# A helical minibinder against single-stranded DNA-binding protein

A leucine on one of the target's strands sits at the centre of this site, with both binder helices resting against it. The target is single-stranded DNA-binding protein from Alphaproteobacteria, and the binder is an 83-residue miniprotein. Every structure and outcome here is computed, not measured.

Target sequence: MQNIAEFRIIGRVGSVDTTDKVTHVSVAANYNRKDGDEWKTDTHWNRVTFFRQLAERAADLGKGDLVHITGRVRQNSYESNGETRYSVDLIAEGLGILTRGGAD

Starting binder: SNMEDRLLAFLNAILRFVDGIIQVYIDVLLEMLQEAQDSDDDDAQARIDIITGLLRILTEIRYGFEQFIKRQKRRVRRFFGNN

Modelled complex:
Amino acid sequence: MQNIAEFRIIGRVGSVDTTDKVTHVSVAANYNRKDGDEWKTDTHWNRVTFFRQLAERAADLGKGDLVHITGRVRQNSYESNGETRYSVDLIAEGLGILTRGGAD
Amino acid sequence: SNMEDRLLAFLNAILRFVDGIIQVYIDVLLEMLQEAQDSDDDDAQARIDIITGLLRILTEIRYGFEQFIKRQKRRVRRFFGNN
């Protein structure tokens, strides 16, 4: 049996950082919730990692671009102060630009 | 050269035209997505899945066309720049 761990994001690009042929993109996802009689918005930033040809496509993204991203969820681990720490990696497998931001 | 500039301008005009048309459809689908997300209907999630699939298809078509135009512009520049 093959397990599945996937993600889908529609959100606005915040930052784009290309290092050593890997592109990291932060994507804002807004969550609106009612808190008492008020509406509040939580903004969640997701760091998405792009490899190979997708990294080149992602490098051309601009702040404010509305994007559709799909991919797989992966755990990463590292040592910090003698402790094993865990993080969640979002690895892109698909990218589409829905609307260009106006900042460019 | 004058011919090179005219060919590049033509390719850019076609690109802007096709990108604009596709963006109109993307904008309509984004509005429909918002309506589905705001809906309490039992089929809201099914509509979300369909709409996001269509958005993905449109972005792939636009990207493919953008890459095609980029290649044609490179051919034009190479022909006139090297000759």

That leucine is Leu98. The binder's first helix meets it alongside target Leu66 and Thr99, while the second also reaches target Arg8, Arg57, His68, Gly96 and Ile97.

## 1. Ile26Trp

According to the prediction, Ile26Trp makes the binder far worse at holding the target. Ile26, on the first helix, packs against target Leu98, whereas tryptophan leaves no reliable binding pose. The indole is probably too bulky for this spot.

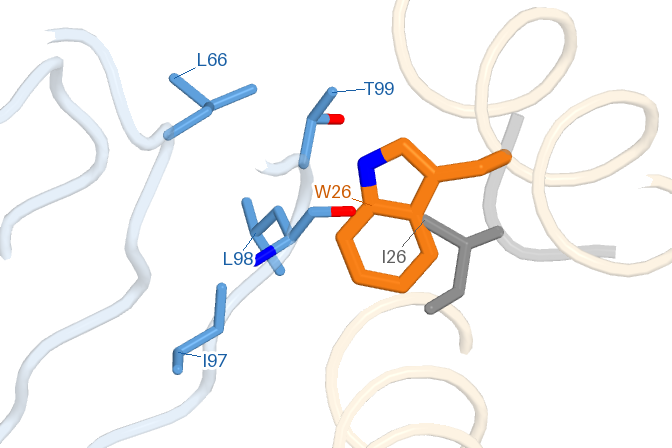
Ile26Trp near target Leu66, Ile97, Leu98 and Thr99, with the old side chain gray, the new one orange and target residues blue. These views use one predicted model apiece and draw its polar contacts as dashes; the discussion ignores those that don't recur across predictions.

## 2. Gln23Leu

Following Gln23Leu, the binder is expected to bind much less tightly. Gln23, on the first helix, hydrogen-bonds to the target's Leu98 backbone and to Thr99. A leucine side chain cannot do this, which may explain why no convincing complex emerges.

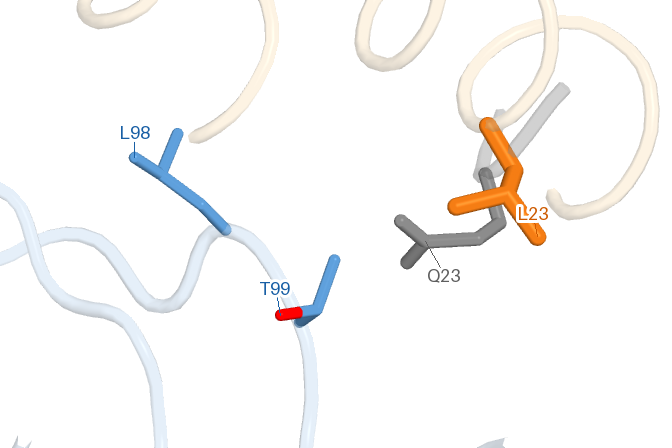
Gln23Leu beside target Leu98 and Thr99.

## 3. Asp49Gln

In the Asp49Gln variant, predicted binding is about as strong as in the starting design. The second helix's salt bridge to target Arg8 becomes a hydrogen bond, so a neutral polar partner apparently suffices. Asp49 stays.

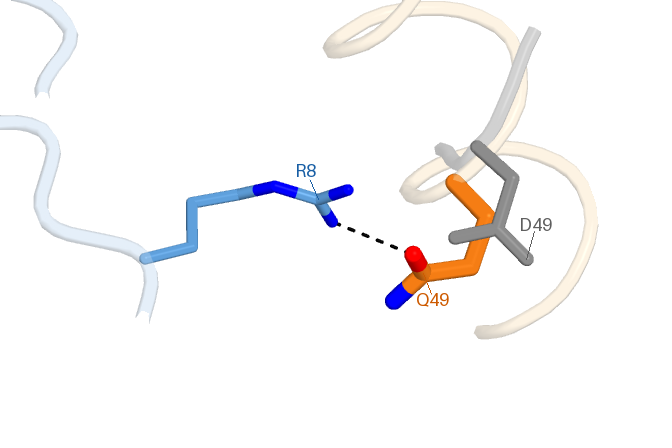
Asp49Gln beside target Arg8.

## 4. Ile26Phe + Leu30Met + Tyr63Gln

The Ile26Phe + Leu30Met + Tyr63Gln variant, set against the starting design, is a far weaker predicted binder. The original residues lie against target Leu98, Leu66 and Arg57, respectively. The variant cannot be placed reliably, and no single replacement can take the blame.

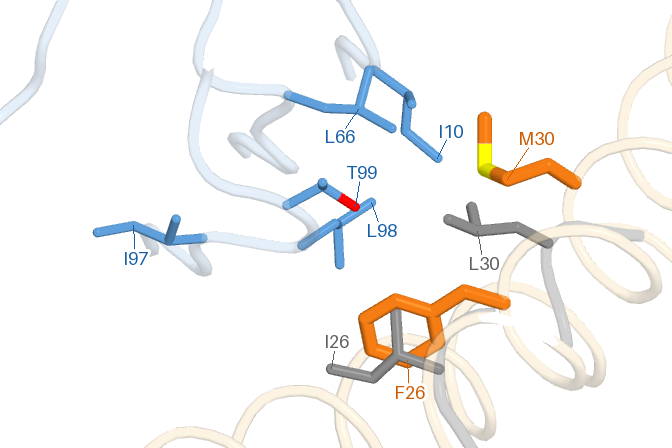
Leu30Met and Ile26Phe near target Ile10, Leu66 and Leu98.

## 5. Leu30Val + Asp49Glu + Arg62Trp

Against the target, Leu30Val + Asp49Glu + Arg62Trp is computed to perform far worse than the starting design, with no dependable pose. Valine shortens the side chain facing target Leu66, glutamate lengthens the partner of target Arg8, and tryptophan replaces the arginine that hydrogen-bonds to the target's Ile97 backbone. Any of these could matter.

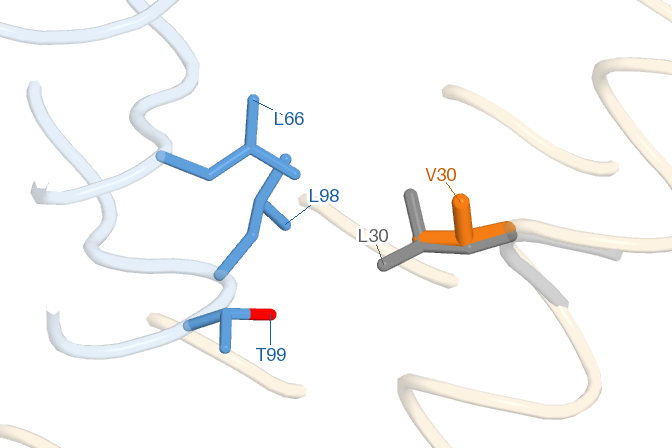
Leu30Val, laid onto the earlier design's pose, near target Leu66, Leu98 and Thr99.

## 6. Gln23Tyr

Within the binder, Gln23Tyr sharply decreases predicted affinity. Glutamine's hydrogen bonds to target Leu98 and Thr99 give way to an uncertain docking. Since leucine and tyrosine both fare badly, the position seems to need the amide's particular reach and bonding geometry.

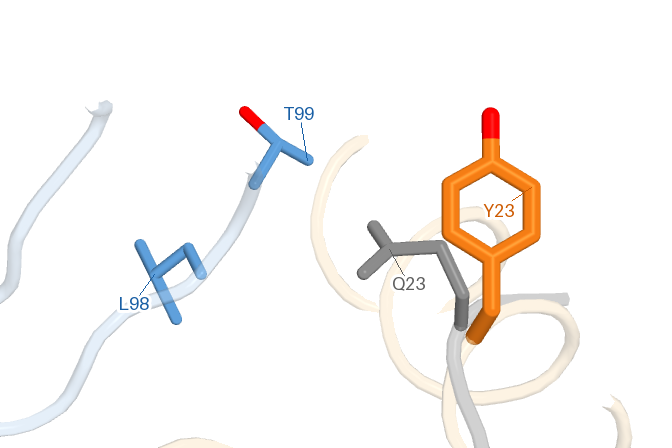
Gln23Tyr beside target Leu98 and Thr99.

## 7. Arg56Thr

The prediction is that Arg56Thr makes the binder better at holding the target. Arg56, on the second helix, leans on target His68, which threonine only grazes. Binder Glu60 gains a salt bridge to target Arg57, while binder Thr52 loses its hydrogen bond to Arg8 and binder Thr59 its packing against Leu98.

Removing a long cation may let the helix settle differently on a face that carries arginines of its own. This becomes the best design so far.

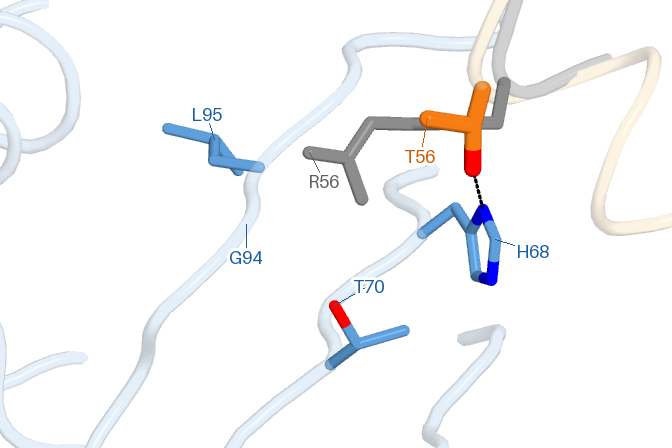
Arg56Thr near target His68, Thr70, Gly94 and Leu95.

## 8. Gln23Tyr with Thr56 in place

Following Gln23Tyr, the binder is expected to bind less tightly than the best design so far. This time the tyrosine can be placed, and it merely brushes target Leu98, Thr99 and Arg100. Glutamine's hydrogen bonds are gone, supporting the idea that they anchor the first helix.

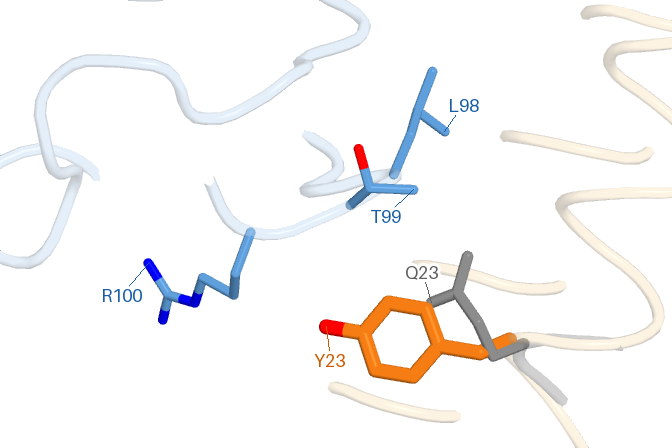
Gln23Tyr near target Leu98, Thr99 and Arg100.

## 9. Asp27Lys + Leu33Pro + Tyr63Arg

In the Asp27Lys + Leu33Pro + Tyr63Arg variant, modelled binding is far weaker, with no trustworthy pose. Binder Asp27 and Leu33 only skim target Thr99 and Ile10, while Tyr63 rests on target Arg57. Proline could distort the first helix, and arginine could repel Arg57, but the effects cannot be separated.

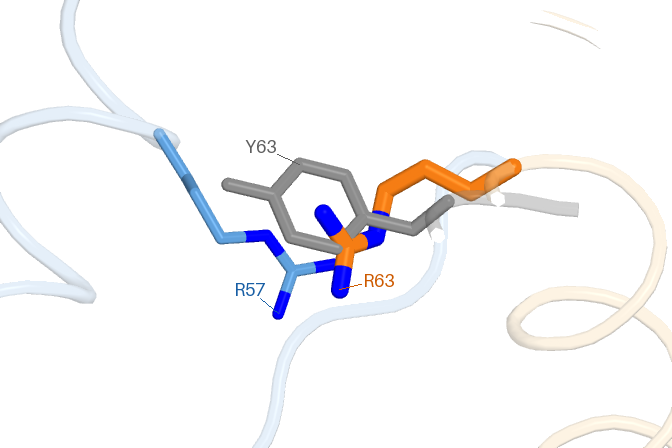
Tyr63Arg beside target Arg57.

## 10. Leu55Lys + Thr56Ile + Glu60Asp

Set against the best design so far, Leu55Lys + Thr56Ile + Glu60Asp is a much weaker predicted binder and has no clear pose. Lysine puts charge where leucine meets target Leu98, isoleucine adds bulk near target His68, and aspartate shortens the acid paired with target Arg57. Each is a plausible cost.

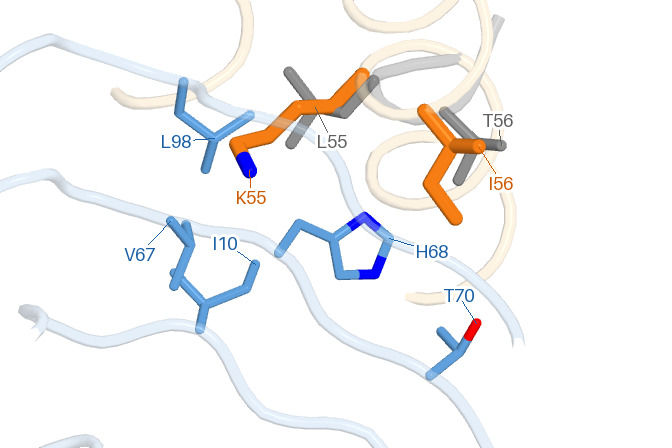
Leu55Lys and Thr56Ile, laid onto the earlier design's pose, near target Ile10, His68 and Leu98.

## 11. Ile48Arg

Against the target, Ile48Arg is predicted to perform on par with the best design so far. Ile48, on the second helix, scarcely reaches target Arg8, and arginine makes no lasting contact. The position looks peripheral, and isoleucine stays.

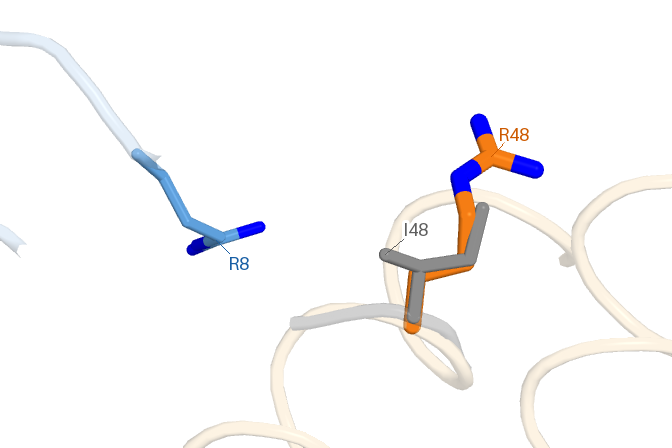
Ile48Arg near target Arg8.

## 12. Thr52Tyr

Thr52Tyr decreases the binder's computed affinity. Thr52, on the second helix, packs against target Arg8. Tyrosine extends that packing to target Ile10, His68 and Thr70 and hydrogen-bonds to the backbones of Ile9 and Ile69, while binder Thr56 and Thr59 gain contacts with His68. These richer contacts do not explain the loss.

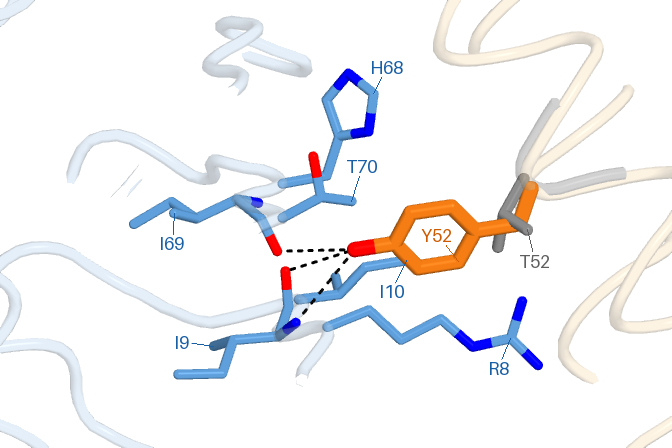
Thr52Tyr among target Arg8, Ile9, Ile10, His68, Ile69 and Thr70.

## 13. Leu33Lys

According to the prediction, Leu33Lys makes the binder far worse at holding the target, leaving its placement unresolved. Leu33's faint contact with target Ile10 hardly accounts for so large an effect. Perhaps charge is unwelcome beside that hydrophobic residue, or leucine supports the binder's own fold.

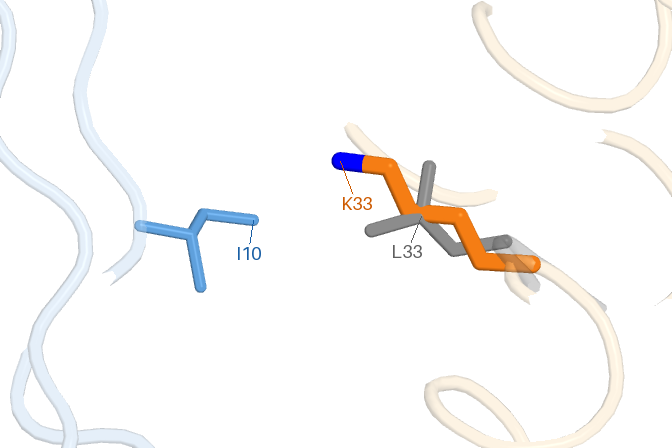
Leu33Lys near target Ile10.

## 14. Glu60Tyr

Following Glu60Tyr, the binder is expected to bind less tightly. The salt bridge to target Arg57 is exchanged for glancing contacts with target Gly94 and Leu95. The charge pair appears to be worth more than a loosely seated ring.

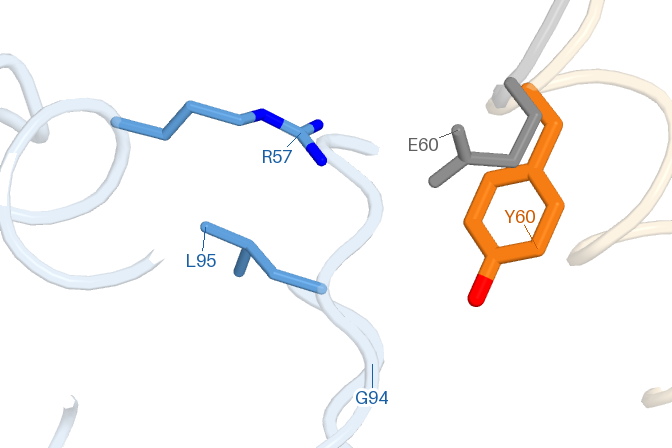
Glu60Tyr near target Arg57, Gly94 and Leu95.

## 15. Asn82Leu

In the Asn82Leu variant, predicted binding is about as strong as in the best design so far. The position lies in the binder's C-terminal tail, where neither side chain steadily engages the target. The replacement is not kept.

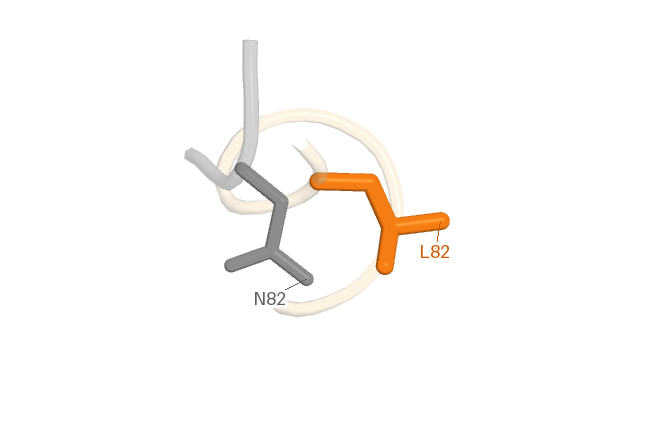
Asn82Leu, with no target residue close enough to draw.

## 16. Leu55Phe

The Leu55Phe variant, set against the best design so far, is a stronger predicted binder. Leucine, on the second helix, packs against target Leu98; phenylalanine keeps that contact and adds target Ile10 and His68. The broader ring probably covers this largely nonpolar patch more fully, and it is carried forward.

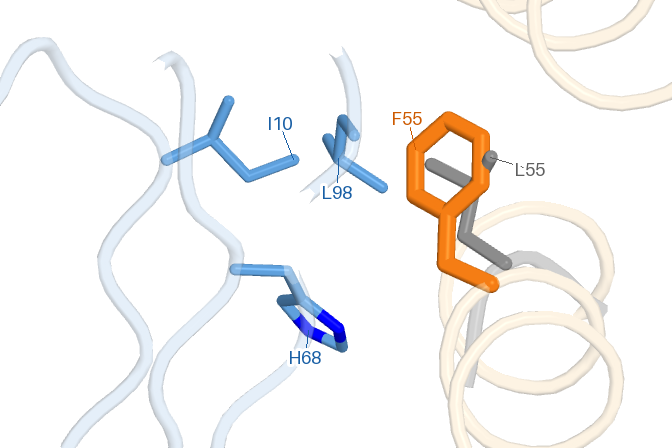
Leu55Phe beside target Ile10, His68 and Leu98.

## 17. Arg62Leu

Against the target, Arg62Leu is computed to perform worse than the best design so far. Arg62 reaches from the second helix to hydrogen-bond with the target's Ile97 backbone, whereas leucine finds no stable partner. A long hydrogen-bond donor seems useful here.

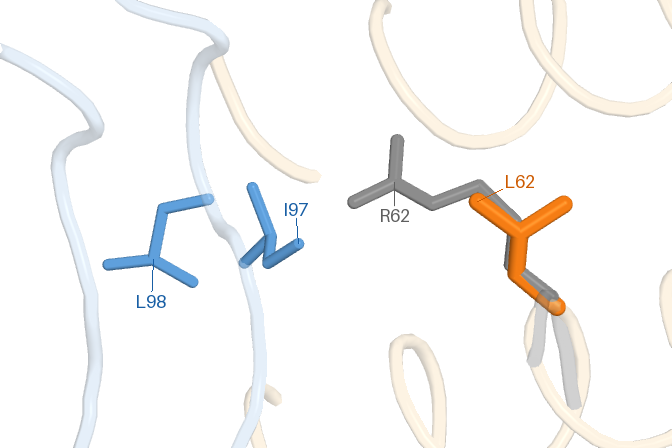
Arg62Leu near target Ile97 and Leu98.

## 18. Ile50Val

Within the binder, Ile50Val leaves predicted affinity essentially unaltered. Neither residue at this second-helix position keeps contact with the target, and the slightly smaller side chain appears tolerated. Ile50 stays.

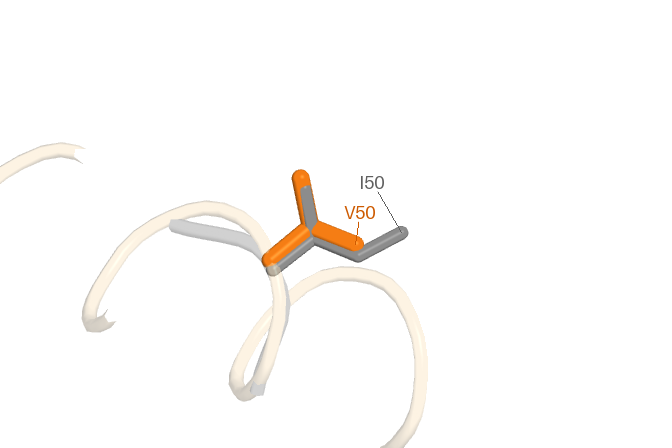
Ile50Val, with no target residue within drawing range.

## 19. Met3Leu + Ile14Pro + Leu54Gly

According to the prediction, Met3Leu + Ile14Pro + Leu54Gly makes the binder better at holding the target, and all three are kept. Positions 3 and 14 lie on the first helix and 54 on the second. None steadily touches the target before or after, so contacts do not explain the gain. Proline and glycine usually destabilize helices, and no replacement can be credited alone.

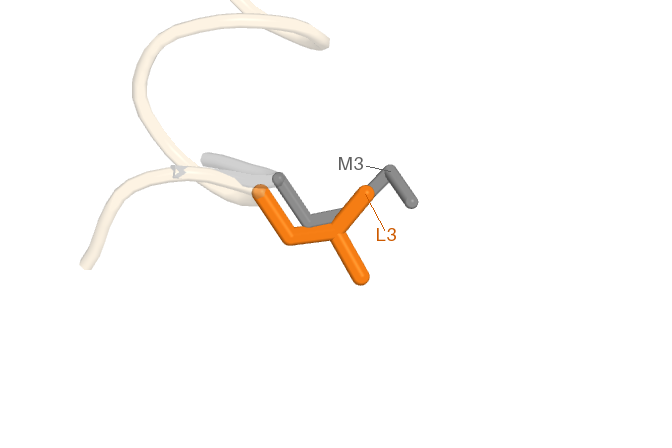
Met3Leu, with no target residue near enough to show.

## What this target wants

The best design overall carries Met3Leu + Ile14Pro + Leu54Gly + Leu55Phe + Arg56Thr. It is predicted to bind far better than the starting design, through a confidently modelled interface.

Final binder: SNLEDRLLAFLNAPLRFVDGIIQVYIDVLLEMLQEAQDSDDDDAQARIDIITGGFTILTEIRYGFEQFIKRQKRRVRRFFGNN

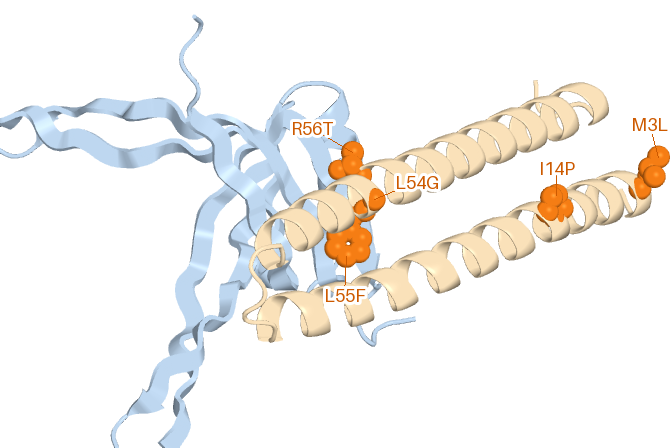
The final complex, with the target pale blue, the binder pale orange and side chains that differ from the start as orange spheres.

The predictions favor a hydrophobic centre: binder Ile26 on target Leu98, Leu30 on target Leu66, and an aromatic Phe55 spanning target Ile10, His68 and Leu98. Beside it, they favor hydrogen bonds to the target's backbone, from the Gln23 amide to Leu98 and from Arg62 to Ile97. Gln23's initial bond to target Thr99 is absent from the final model.

The target's arginines take polar partners. Arg57 pairs with binder Glu60 and rests against Tyr63, while Arg8 pairs with binder Asp49, where glutamine also serves, and again hydrogen-bonds to Thr52. Small residues suit the middle of the second helix, with threonine preferred over tyrosine at 52 and arginine at 56, and Thr59 lying on target Gly96.

The predictions argue against tryptophan at binder position 26, lysine at 33, and trading the polar contacts of Gln23, Glu60 or Arg62 for hydrophobic or aromatic bulk.